Antibody Fv variants against a Corynebacterium DUF1990 domain-containing protein

The target was a DUF1990 domain-containing protein from Corynebacterium.

Target sequence (residues cited without a prefix): MKTSPLSYPESLHGTSEDLLIGNAKASKGWQITDRKLVLGYGEECFQNAVQQLFSWEAHQHAGITVTESDSIVELKFWSIRSYCRVLKSHQGSRRAILIYGTLEKHVERGEEAFEITMADNDQVTAHIVAFSKPAKWWAKLANPVVRLVQLRITDKYLEGLKP

Starting Fv (heavy and light residues prefixed H: and L:, numbered sequentially along each chain): VH: QVQLVQSGAEVKKPGASVKVSCKAFGYTFTGYNIHWVRQAPGQGLEWVGWINGYSGKTNYAQKFQGRVTMTRDTSISTAYMELSRLRSDDTAVYYCAREDSYTIPLPIWGQGTMVTVSS VL: DIQMTQSPSSVSASVGDRVTIACRASESIFKSLNWYQQRPGKAPQLLIYAASTLHSGVPSRFSGSGSGTDFTLTINSLQPEDFATYYCQQSVRIRYTFGGGTKLEIK

Here is the predicted structure of the unmutated complex.
């Protein structure tokens, strides 16, 4: 598992951050999730959001159980398990970012980036960007439903970062 | 303008503890992380850990877990690094450095504090 | 933790030469690679961040390139003040790591 390759093309590895900062356009054929939320203002708001993200409590709020070992995480939603590698995990003074990508072809394959920023006016914003593609034949058939679930989960992540 | 000023050199015996201070000037102390990096004589840079100026939250390199304690006093804009159970291979210059942002991680460094551990 | 490997460990060069220093990460760090210069007896100074962006006040003879696991620092037309030790450092993880350093000496 730790040495397994990511389940999506190498040319896309880490590019969810490029989408976050506006340096790239989505690759053709990939579903893009891009959601922002102002969480509040000030250091306490920022530190709380960072705590909720890096302790996986925002994921838990969205109904996702996380089991972490080194850089590998198991994301469990109901009975569905996804194995991901953490690609970036940084907690800076005014910006924190978490990026992980899928290792196995489960329901979806792709990469997800979570960013928390505190602007010069102390406004705290959460920004979640993901690119994904169905990995299983049945997920391709059920894609509209799977997509709605993905978007709801993303909104739940954002709710879990609020103070 | 932005400046980190560290405490003076220390000489310690094996088994003792040392506490190095890093006083910040020219910026809002609570808005930034302070990192500690050490350098043994003739050796490279080794990251020790960081402390958040606002929350006091810390993260340490695994090598130092259990021996290092980082604290800060926001009333005097000062960060501290304490290293316990000193060994001769802890002899090094200890630097504090301020993180500015994720993309500009350590632009500001203190002058360094020499800690010598000898019997 | 991510291991950062620099090569060469030392290099001798003359004023005016072009020097290239390599840094390799044990896993992808994307563009989260920074370069520092340390003159003897001084604190390190930031040269380059985000793999290729020059820090304020750094001469244009310095350049950085790379992404993923392989990075280079290039110094064009060496000056006397460039004889120092150079370190790479990753900032992709919560715990930073430095390369072992490359000492640049006058020939």
């Amino acid at each position: 598992m730790k040495t397994s390759p990511l389940s999506y093309p190498e040319s896309l590895h880490g590019t969810s951050e490029d989408l976050l900062i506006g340096n790239a356009k989505a690759s053709k054929g990939w579903q893009i999730t891009d959601r922002k939320l102002v969480l509040g203002y000030g250091e306490e708001c920022f530190q709380n959001a960072v705590q909720q993200l890096f302790s996986w409590e925002a994921h838990q709020h969205a109904g996702i159980t996380v089991t972490e070992s080194d850089s590998i995480v198991e994301l469990k939603f109901w009975s569905i398990r996804s194995y991901c590698r953490v690609l970036k995990s940084h907690q800076g003074s005014r910006r924190a970012i978490l990026i992980y990508g899928t290792l196995e072809k489960h329901v979806e394959r792709g990469e997800e980036a979570f960013e928390i920023t505190m602007a010069d006016n102390d406004q705290v914003t959460a920004h979640i960007v993901a690119f994904s593609k169905p990995a299983k034949w049945w997920a391709k058939l059920a894609n509209p439903v799977v997509r709605l679930v993905q978007l709801r989960i993303t909104d739940k992540y954002l709710e879990g970062l609020k103070p | 303008q932005v400046q980190l000023v560290q405490s003076g050199a220390e000489v310690k015996k094996p088994g003792a503890s040392v506490k190095v201070s890093c006083k910040a000037f020219g910026y809002t102390f609570t808005g930034y992380n302070i990192h500690w990096v050490r350098q043994a004589p003739g050796q490279g840079l080794e990251w020790v850990g960081w402390i958040n100026g606002y929350s006091g939250k810390t993260n340490y390199a695994q090598k130092f877990q259990g021996r290092v304690t980082m604290t800060r006093d926001t009333s005097i804009s000062t960060a501290y690094m304490e290293l316990s159970r000193l060994r001769s291979d802890d002899t090094a210059v200890y630097y504090c450095a301020r993180e500015d942002s994720y993309t500009i991680p350590l632009p500001i460094w203190g002058q360094g504090t020499m800690v010598t551990v000898s019997s | 933790d991510i291991q950062m490997t620099q090569s060469p460990s030392s290099v001798s060069a003359s004023v005016g030469d072009r020097v290239t220093i390599a840094c390799r990460a044990s896993e992808s760090i994307f563009k989260s690679l920074n370069w520092y210069q340390q003159r003897p007896g001084k604190a390190p100074q930031l040269l380059i961040y985000a793999a290729s962006t020059l820090h304020s006040g750094v001469p244009s003879r310095f350049s950085g390139s790379g992404s993923g696991t392989d990075f280079t620092l290039t110094i064009n037309s060496l000056q006397p003040e460039d004889f120092a030790t150079y370190y790479c450092q990753q900032s992709v993880r919560i715990r930073y790591t430095f390369g072992g350093g490359t000492k640049l000496e006058i020939k």

All structures and effects on binding described here were computational predictions, plausible estimates rather than measurements.

Round 1. With L:R93M, predicted binding improved greatly over the starting design. The starting Fv could not be placed reliably on the target, whereas the variant adopted a defined pose in which L:M93, in CDR-L3, lay against the strand residues V86, L87, K88 and S89. A flexible, uncharged side chain probably suited this partly hydrophobic stretch better than arginine, which would bring a positive charge near K88. The variant became the current lead.

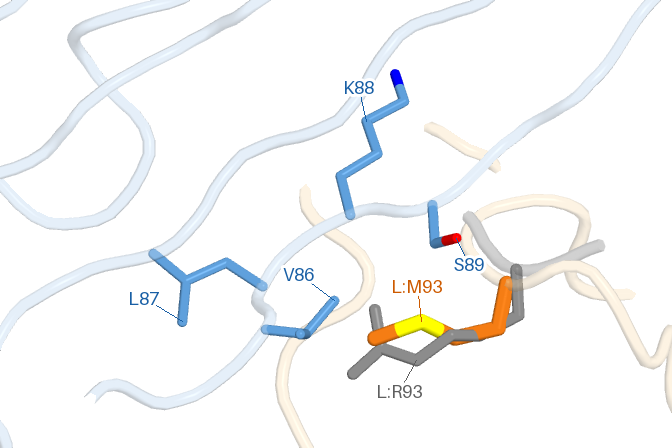
L:R93M beside target residues V86, L87, K88 and S89, with the old side chain in gray, the new one in orange and the target in blue. These views use one predicted model apiece and draw its polar contacts as dashes; only those that persist from model to model count as bonds in the text.

Round 2. Against the current lead, H:Y32W/H:Y54A/H:E99L/L:I94Y was predicted to give a far poorer binder. In the lead, H:Y32 of CDR-H1 rested on S93, and H:Y54 of CDR-H2 covered the helical residues E43, E44 and Q47. H:E99 of CDR-H3 contacted G92 and hydrogen-bonded to the side chain and backbone of S93, while L:I94 of CDR-L3 touched Q91 and paired its backbone with that of S89. The variant had no dependable pose and was dropped. Removing the ring over the helix and the polar group at S93 were both plausible causes, but neither was isolated.

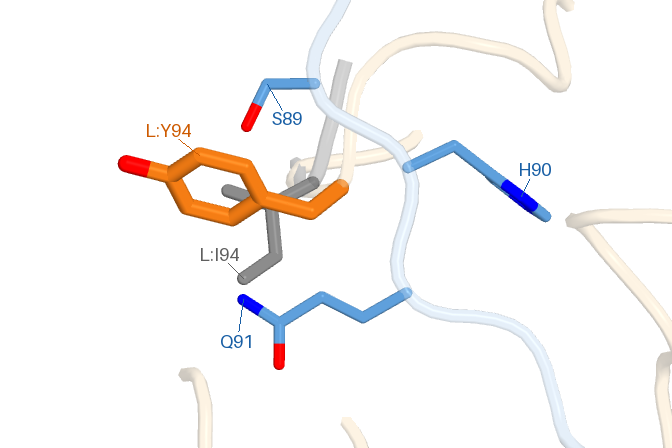
L:I94Y near target residues S89, H90 and Q91, with the variant superimposed on the earlier design's pose.

Round 3. As long as L:M93T was included, the Fv was expected to fall far short of the current lead. Methionine had spanned V86 to S89, and with threonine the binding mode became uncertain. Threonine is short, branched and polar, and probably could not cover the same surface. Together with the arginine result, this suggested that the position needed both reach and nonpolar character. L:M93 was retained.

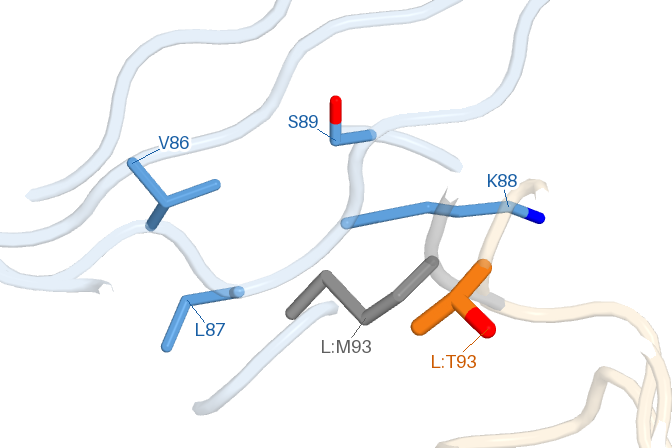
L:M93T with target residues V86, L87, K88 and S89.

Round 4. In the case of H:G31L/H:Y32F, computed binding suffered severely. These CDR-H1 residues had made modest contacts, with H:G31 grazing E43 and S93 and H:Y32 lying against S93. No convincing complex emerged for the variant, and it was discarded. Leucine may have crowded the interface or disfavored a loop shape available to glycine, although the loss of the tyrosine hydroxyl could also have mattered.

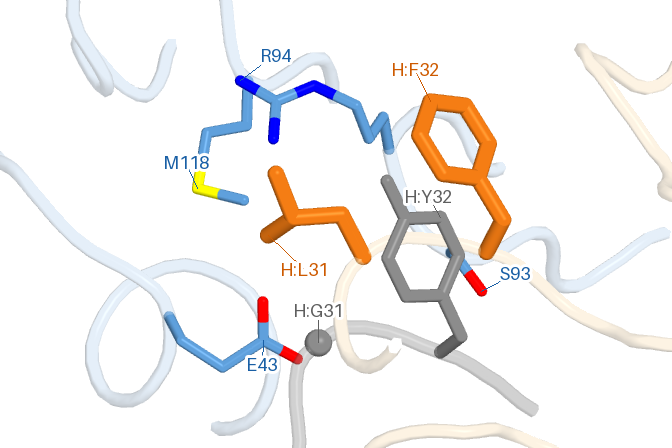
H:G31L/H:Y32F with target residues E43, S93, R94 and M118.

Round 5. Relative to the current lead, H:T30I/H:Y54F/H:E99L/H:Y102L was predicted to leave the Fv a much weaker binder. H:T30 of CDR-H1 had only brushed E43, H:Y54 had covered the helix, H:E99 had bonded to S93, and H:Y102 of CDR-H3 had leaned on R95. The variant could not be positioned with confidence, and the lead stood. Every substitution removed a polar group facing a polar or charged surface, which may explain the combined effect. H:E99L had also been part of round 2, but again its own contribution could not be separated.

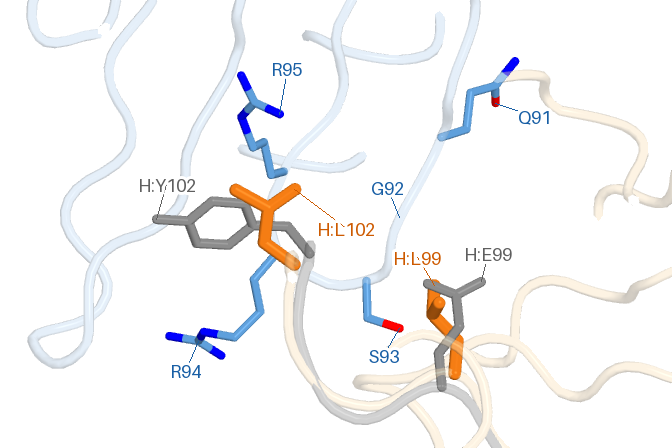
H:Y102L/H:E99L near target residues Q91 to R95, with the variant superimposed on the earlier design's pose.

Round 6. With H:T30Y/L:F30G in place, the Fv was expected to underperform the current lead by a wide margin. H:T30 had made only glancing contact with E43, whereas L:F30 of CDR-L1 had sat against G14 and L87. The variant lacked a reliable pose and was set aside. Glycine would leave that patch uncovered and loosen the loop, a reasonable explanation, though the added bulk of H:Y30 could not be excluded.

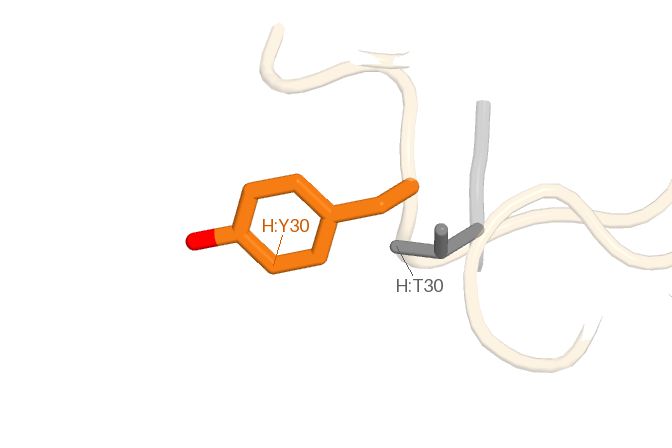
H:T30Y, with no target residue near enough to be drawn.

Round 7. For H:Y102Q/L:V92N, modelled binding improved markedly. H:Q102 lay against R95, as the tyrosine had. In CDR-L3, L:N92 preserved valine's contact with K88 and its backbone pairing with S89, and added a hydrogen bond to the backbone of L87. A short amide is well suited to the exposed backbone groups of a strand, so this bond was a plausible source of the gain, although the mutations were not examined separately. Both were carried forward.

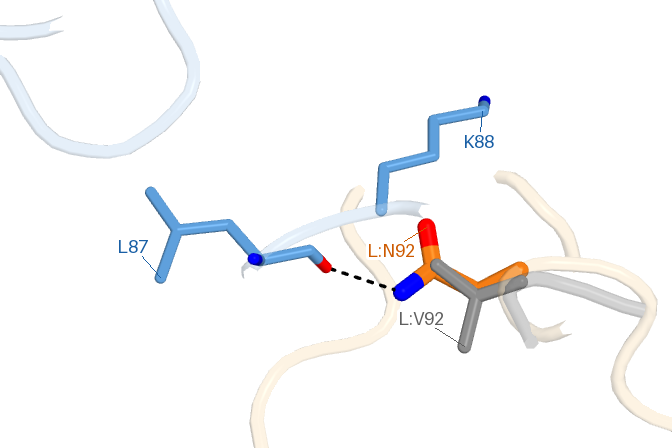
L:V92N with target residues L87 and K88.

Round 8. Against the current lead, H:K57H was predicted to leave binding essentially unchanged. The CDR-H2 lysine had hydrogen-bonded to Q91, while histidine gave up that bond and only skimmed Q51. The bond therefore appeared to contribute little, as is common for polar contacts that compete with water. The mutation was not adopted.

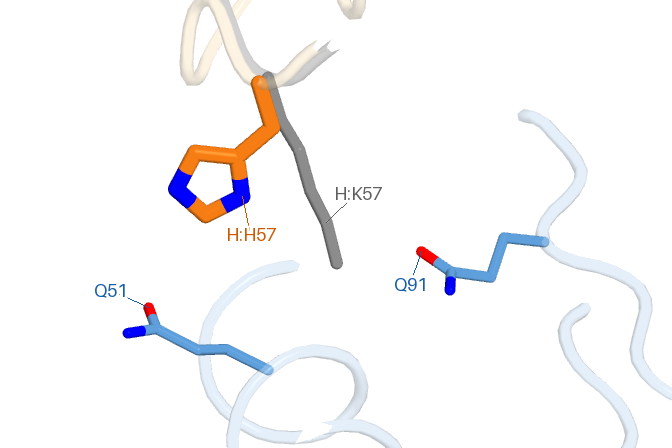
H:K57H with target residues Q51 and Q91.

Round 9. As long as it carried H:N33F/H:Y54Q/L:F30Y/L:S32G, the Fv was expected to bind far less well than the current lead. H:N33 of CDR-H1 had hydrogen-bonded to the Q91 backbone and, through its own backbone, to S93, and H:Y54 had covered the helix. In CDR-L1, L:F30 had contacted H13, G14 and L87, and L:S32 had bonded to K88. No trustworthy pose remained, and the set was rejected. The changes probably disturbed both hydrogen bonding and packing, but the damage could not be assigned to any one of them.

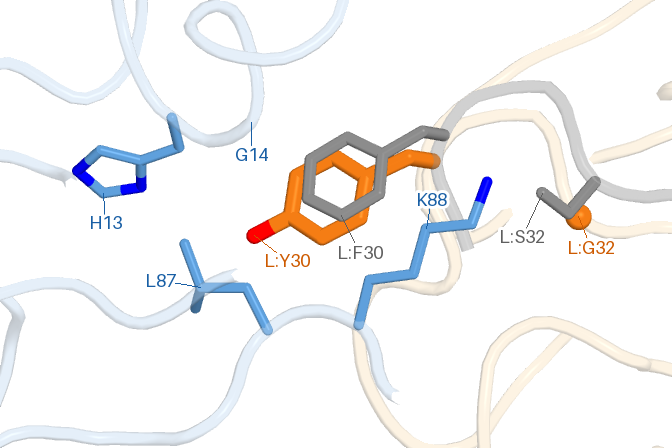
L:F30Y/L:S32G with target residues H13, G14, L87 and K88.

Round 10. With H:I104F, predicted binding improved. The CDR-H3 isoleucine had made no persistent contact with the target, whereas phenylalanine reached H90, G92, R95 and I97. The larger, flat ring apparently bridged a gap to a surface where a histidine ring, an arginine side chain and an isoleucine offered suitable partners for an aromatic group. The variant became the current lead.

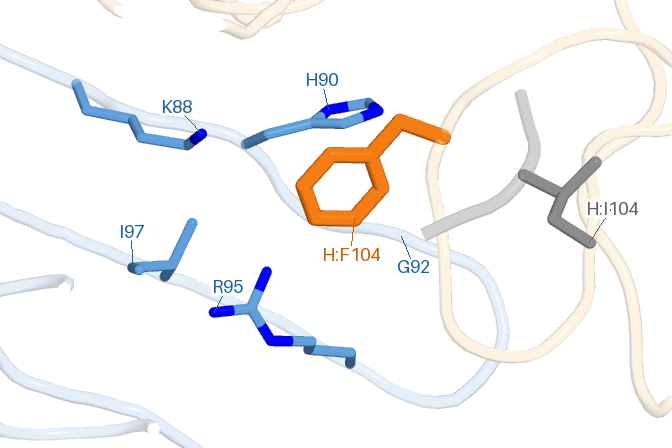
H:I104F with target residues K88, H90, G92, R95 and I97, with the previous binder superimposed on the new pose.

Round 11. Compared with the current lead, L:F30Y alone was predicted to give a poorer binder. Tyrosine touched H13, G14 and L87 just as phenylalanine had, so the contacts did not explain the decline. One possibility was that the added hydroxyl lost water near L87 without finding a new partner. L:F30 was kept.

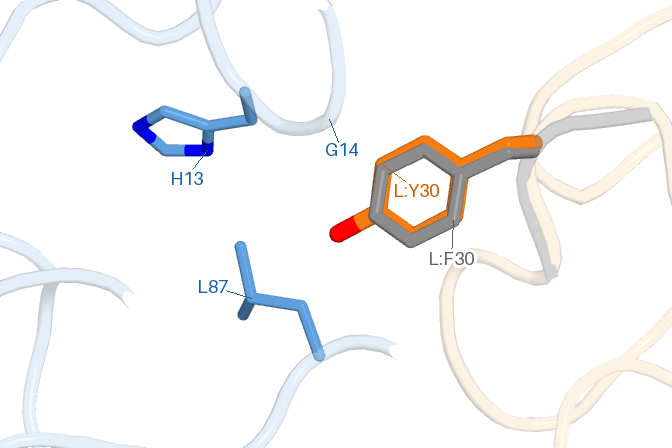
L:F30Y with target residues H13, G14 and L87.

Round 12. With H:K57S/H:S101P/H:Q102Y/L:F30L included, the Fv was expected to outbind the current lead. In CDR-H3, H:S101 had contacted R94 and paired with its backbone; proline kept both interactions and extended the packing to S93 and the pairing to R95. H:Q102 had by this stage been bonded to the M118 backbone. The restored tyrosine retained that bond, lay along R94 and R95, and hydrogen-bonded to both, reaching R95 through its own backbone. L:L30 kept G14 and L87 and exchanged H13 for K88, while H:S57 lost the Q91 bond and had no stable partner. Elsewhere, H:W50 gained contact with H90 and H:Y54 bonded to E44. Proline may have stiffened the loop in a shape that presented tyrosine to the arginines, but individual contributions were unresolved. All four mutations were carried forward.

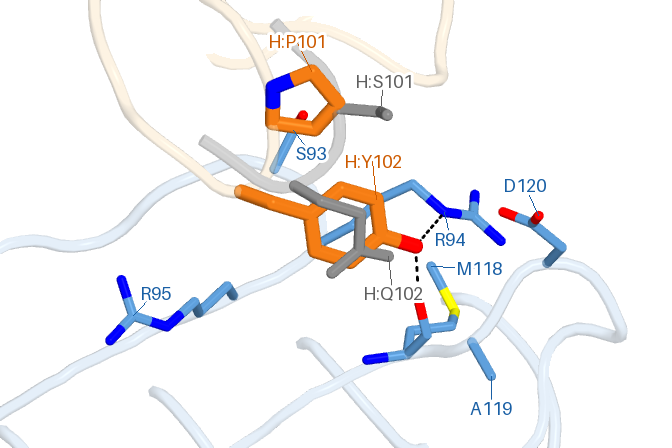
H:Q102Y/H:S101P with target residues S93, R94, R95, M118, A119 and D120.

Round 13. In the case of H:P101G/L:L30F/L:M93R/L:Y96K, computed binding deteriorated sharply. H:G101 retained only the backbone pairing with R94, and L:F30 returned to H13, G14 and L87. L:R93 replaced methionine's packing against V86, K88 and S89 with a hydrogen bond to the V86 backbone. In the same loop, L:K96 still bonded to H90 but lacked tyrosine's packing against it. The H:G31 bond to S93, the H:W50 contact with H90 and the H:Y54 bond to E44 were also lost, although H:Y32, H:N33 and H:E99 gained contacts with S93. Reduced packing and added positive charge near K88 offered a likely explanation, consistent with round 1, but no mutation was isolated here. The lead was unchanged.

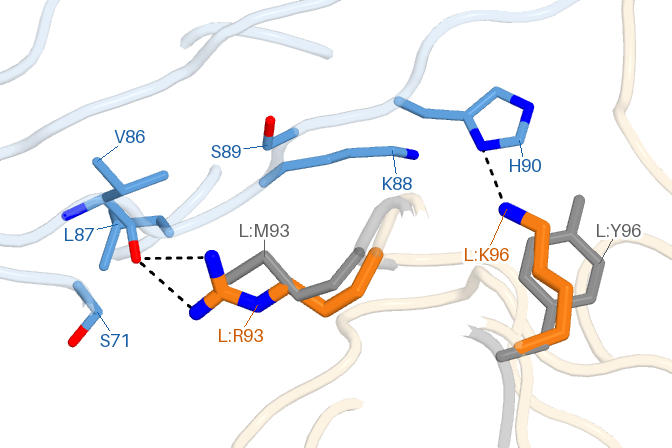
L:M93R/L:Y96K with target residues S71 and V86 to H90.

Round 14. Against the current lead, L:I94Q was predicted to leave binding about the same. Glutamine preserved isoleucine's backbone pairing with S89 and contact with Q91, and added contact with H90 and a hydrogen bond to the Q91 backbone. H:W50, however, no longer touched H90. These changes may have offset each other, or the position may have acted mainly through its backbone. The mutation was not adopted.

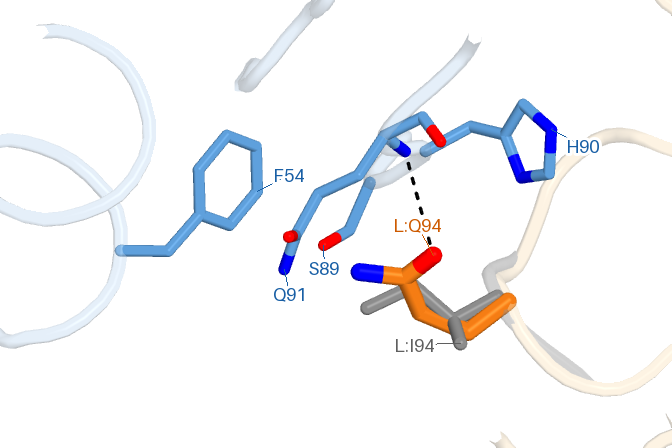
L:I94Q with target residues F54, S89, H90 and Q91.

The best design overall was the lead from round 12, which differed from the start by H:K57S/H:S101P/H:I104F/L:F30L/L:V92N/L:R93M. It had a confidently modelled interface and was predicted to bind far better than the starting Fv.

Final Fv: VH: QVQLVQSGAEVKKPGASVKVSCKAFGYTFTGYNIHWVRQAPGQGLEWVGWINGYSGSTNYAQKFQGRVTMTRDTSISTAYMELSRLRSDDTAVYYCAREDPYTFPLPIWGQGTMVTVSS VL: DIQMTQSPSSVSASVGDRVTIACRASESILKSLNWYQQRPGKAPQLLIYAASTLHSGVPSRFSGSGSGTDFTLTINSLQPEDFATYYCQQSNMIRYTFGGGTKLEIK

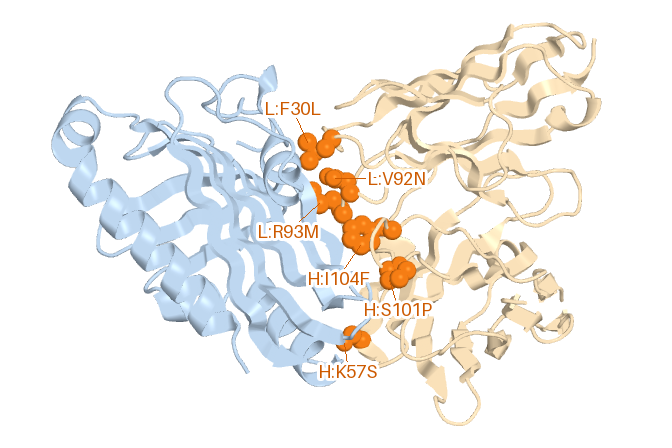
The whole final complex, with the target in pale blue, the binder in pale orange and the side chains that differ from the start as orange spheres.

The predictions favored a binder that followed the target from V86 to I97, combining backbone hydrogen bonds with side-chain packing. The clearest preferences, each supported by a single mutation, were a long, nonpolar side chain at L:93 against the V86 to S89 strand and an aromatic ring at H:104 against H90, G92, R95 and I97. Combined mutations supported a small amide at L:92 for the L87 backbone, and proline at H:101 with tyrosine at H:102 along R94 and R95. Leucine or phenylalanine suited L:30, beside G14 and L87.

The favored interface also retained H:Y54 on the helix, H:W50, H:E99 and L:Y96 around H90, and hydrogen bonds from H:G31, H:N33 and L:S32, although none of these residues was varied alone. H:57 and L:94 tolerated some variation, and extra contacts at L:94 did not raise predicted affinity. The predictions disfavored arginine or threonine at L:93 and tyrosine at L:30. They also weighed heavily against combinations that replaced polar heavy-chain contacts with hydrophobic groups, added bulk in CDR-H1 or cut packing side chains back to glycine or alanine.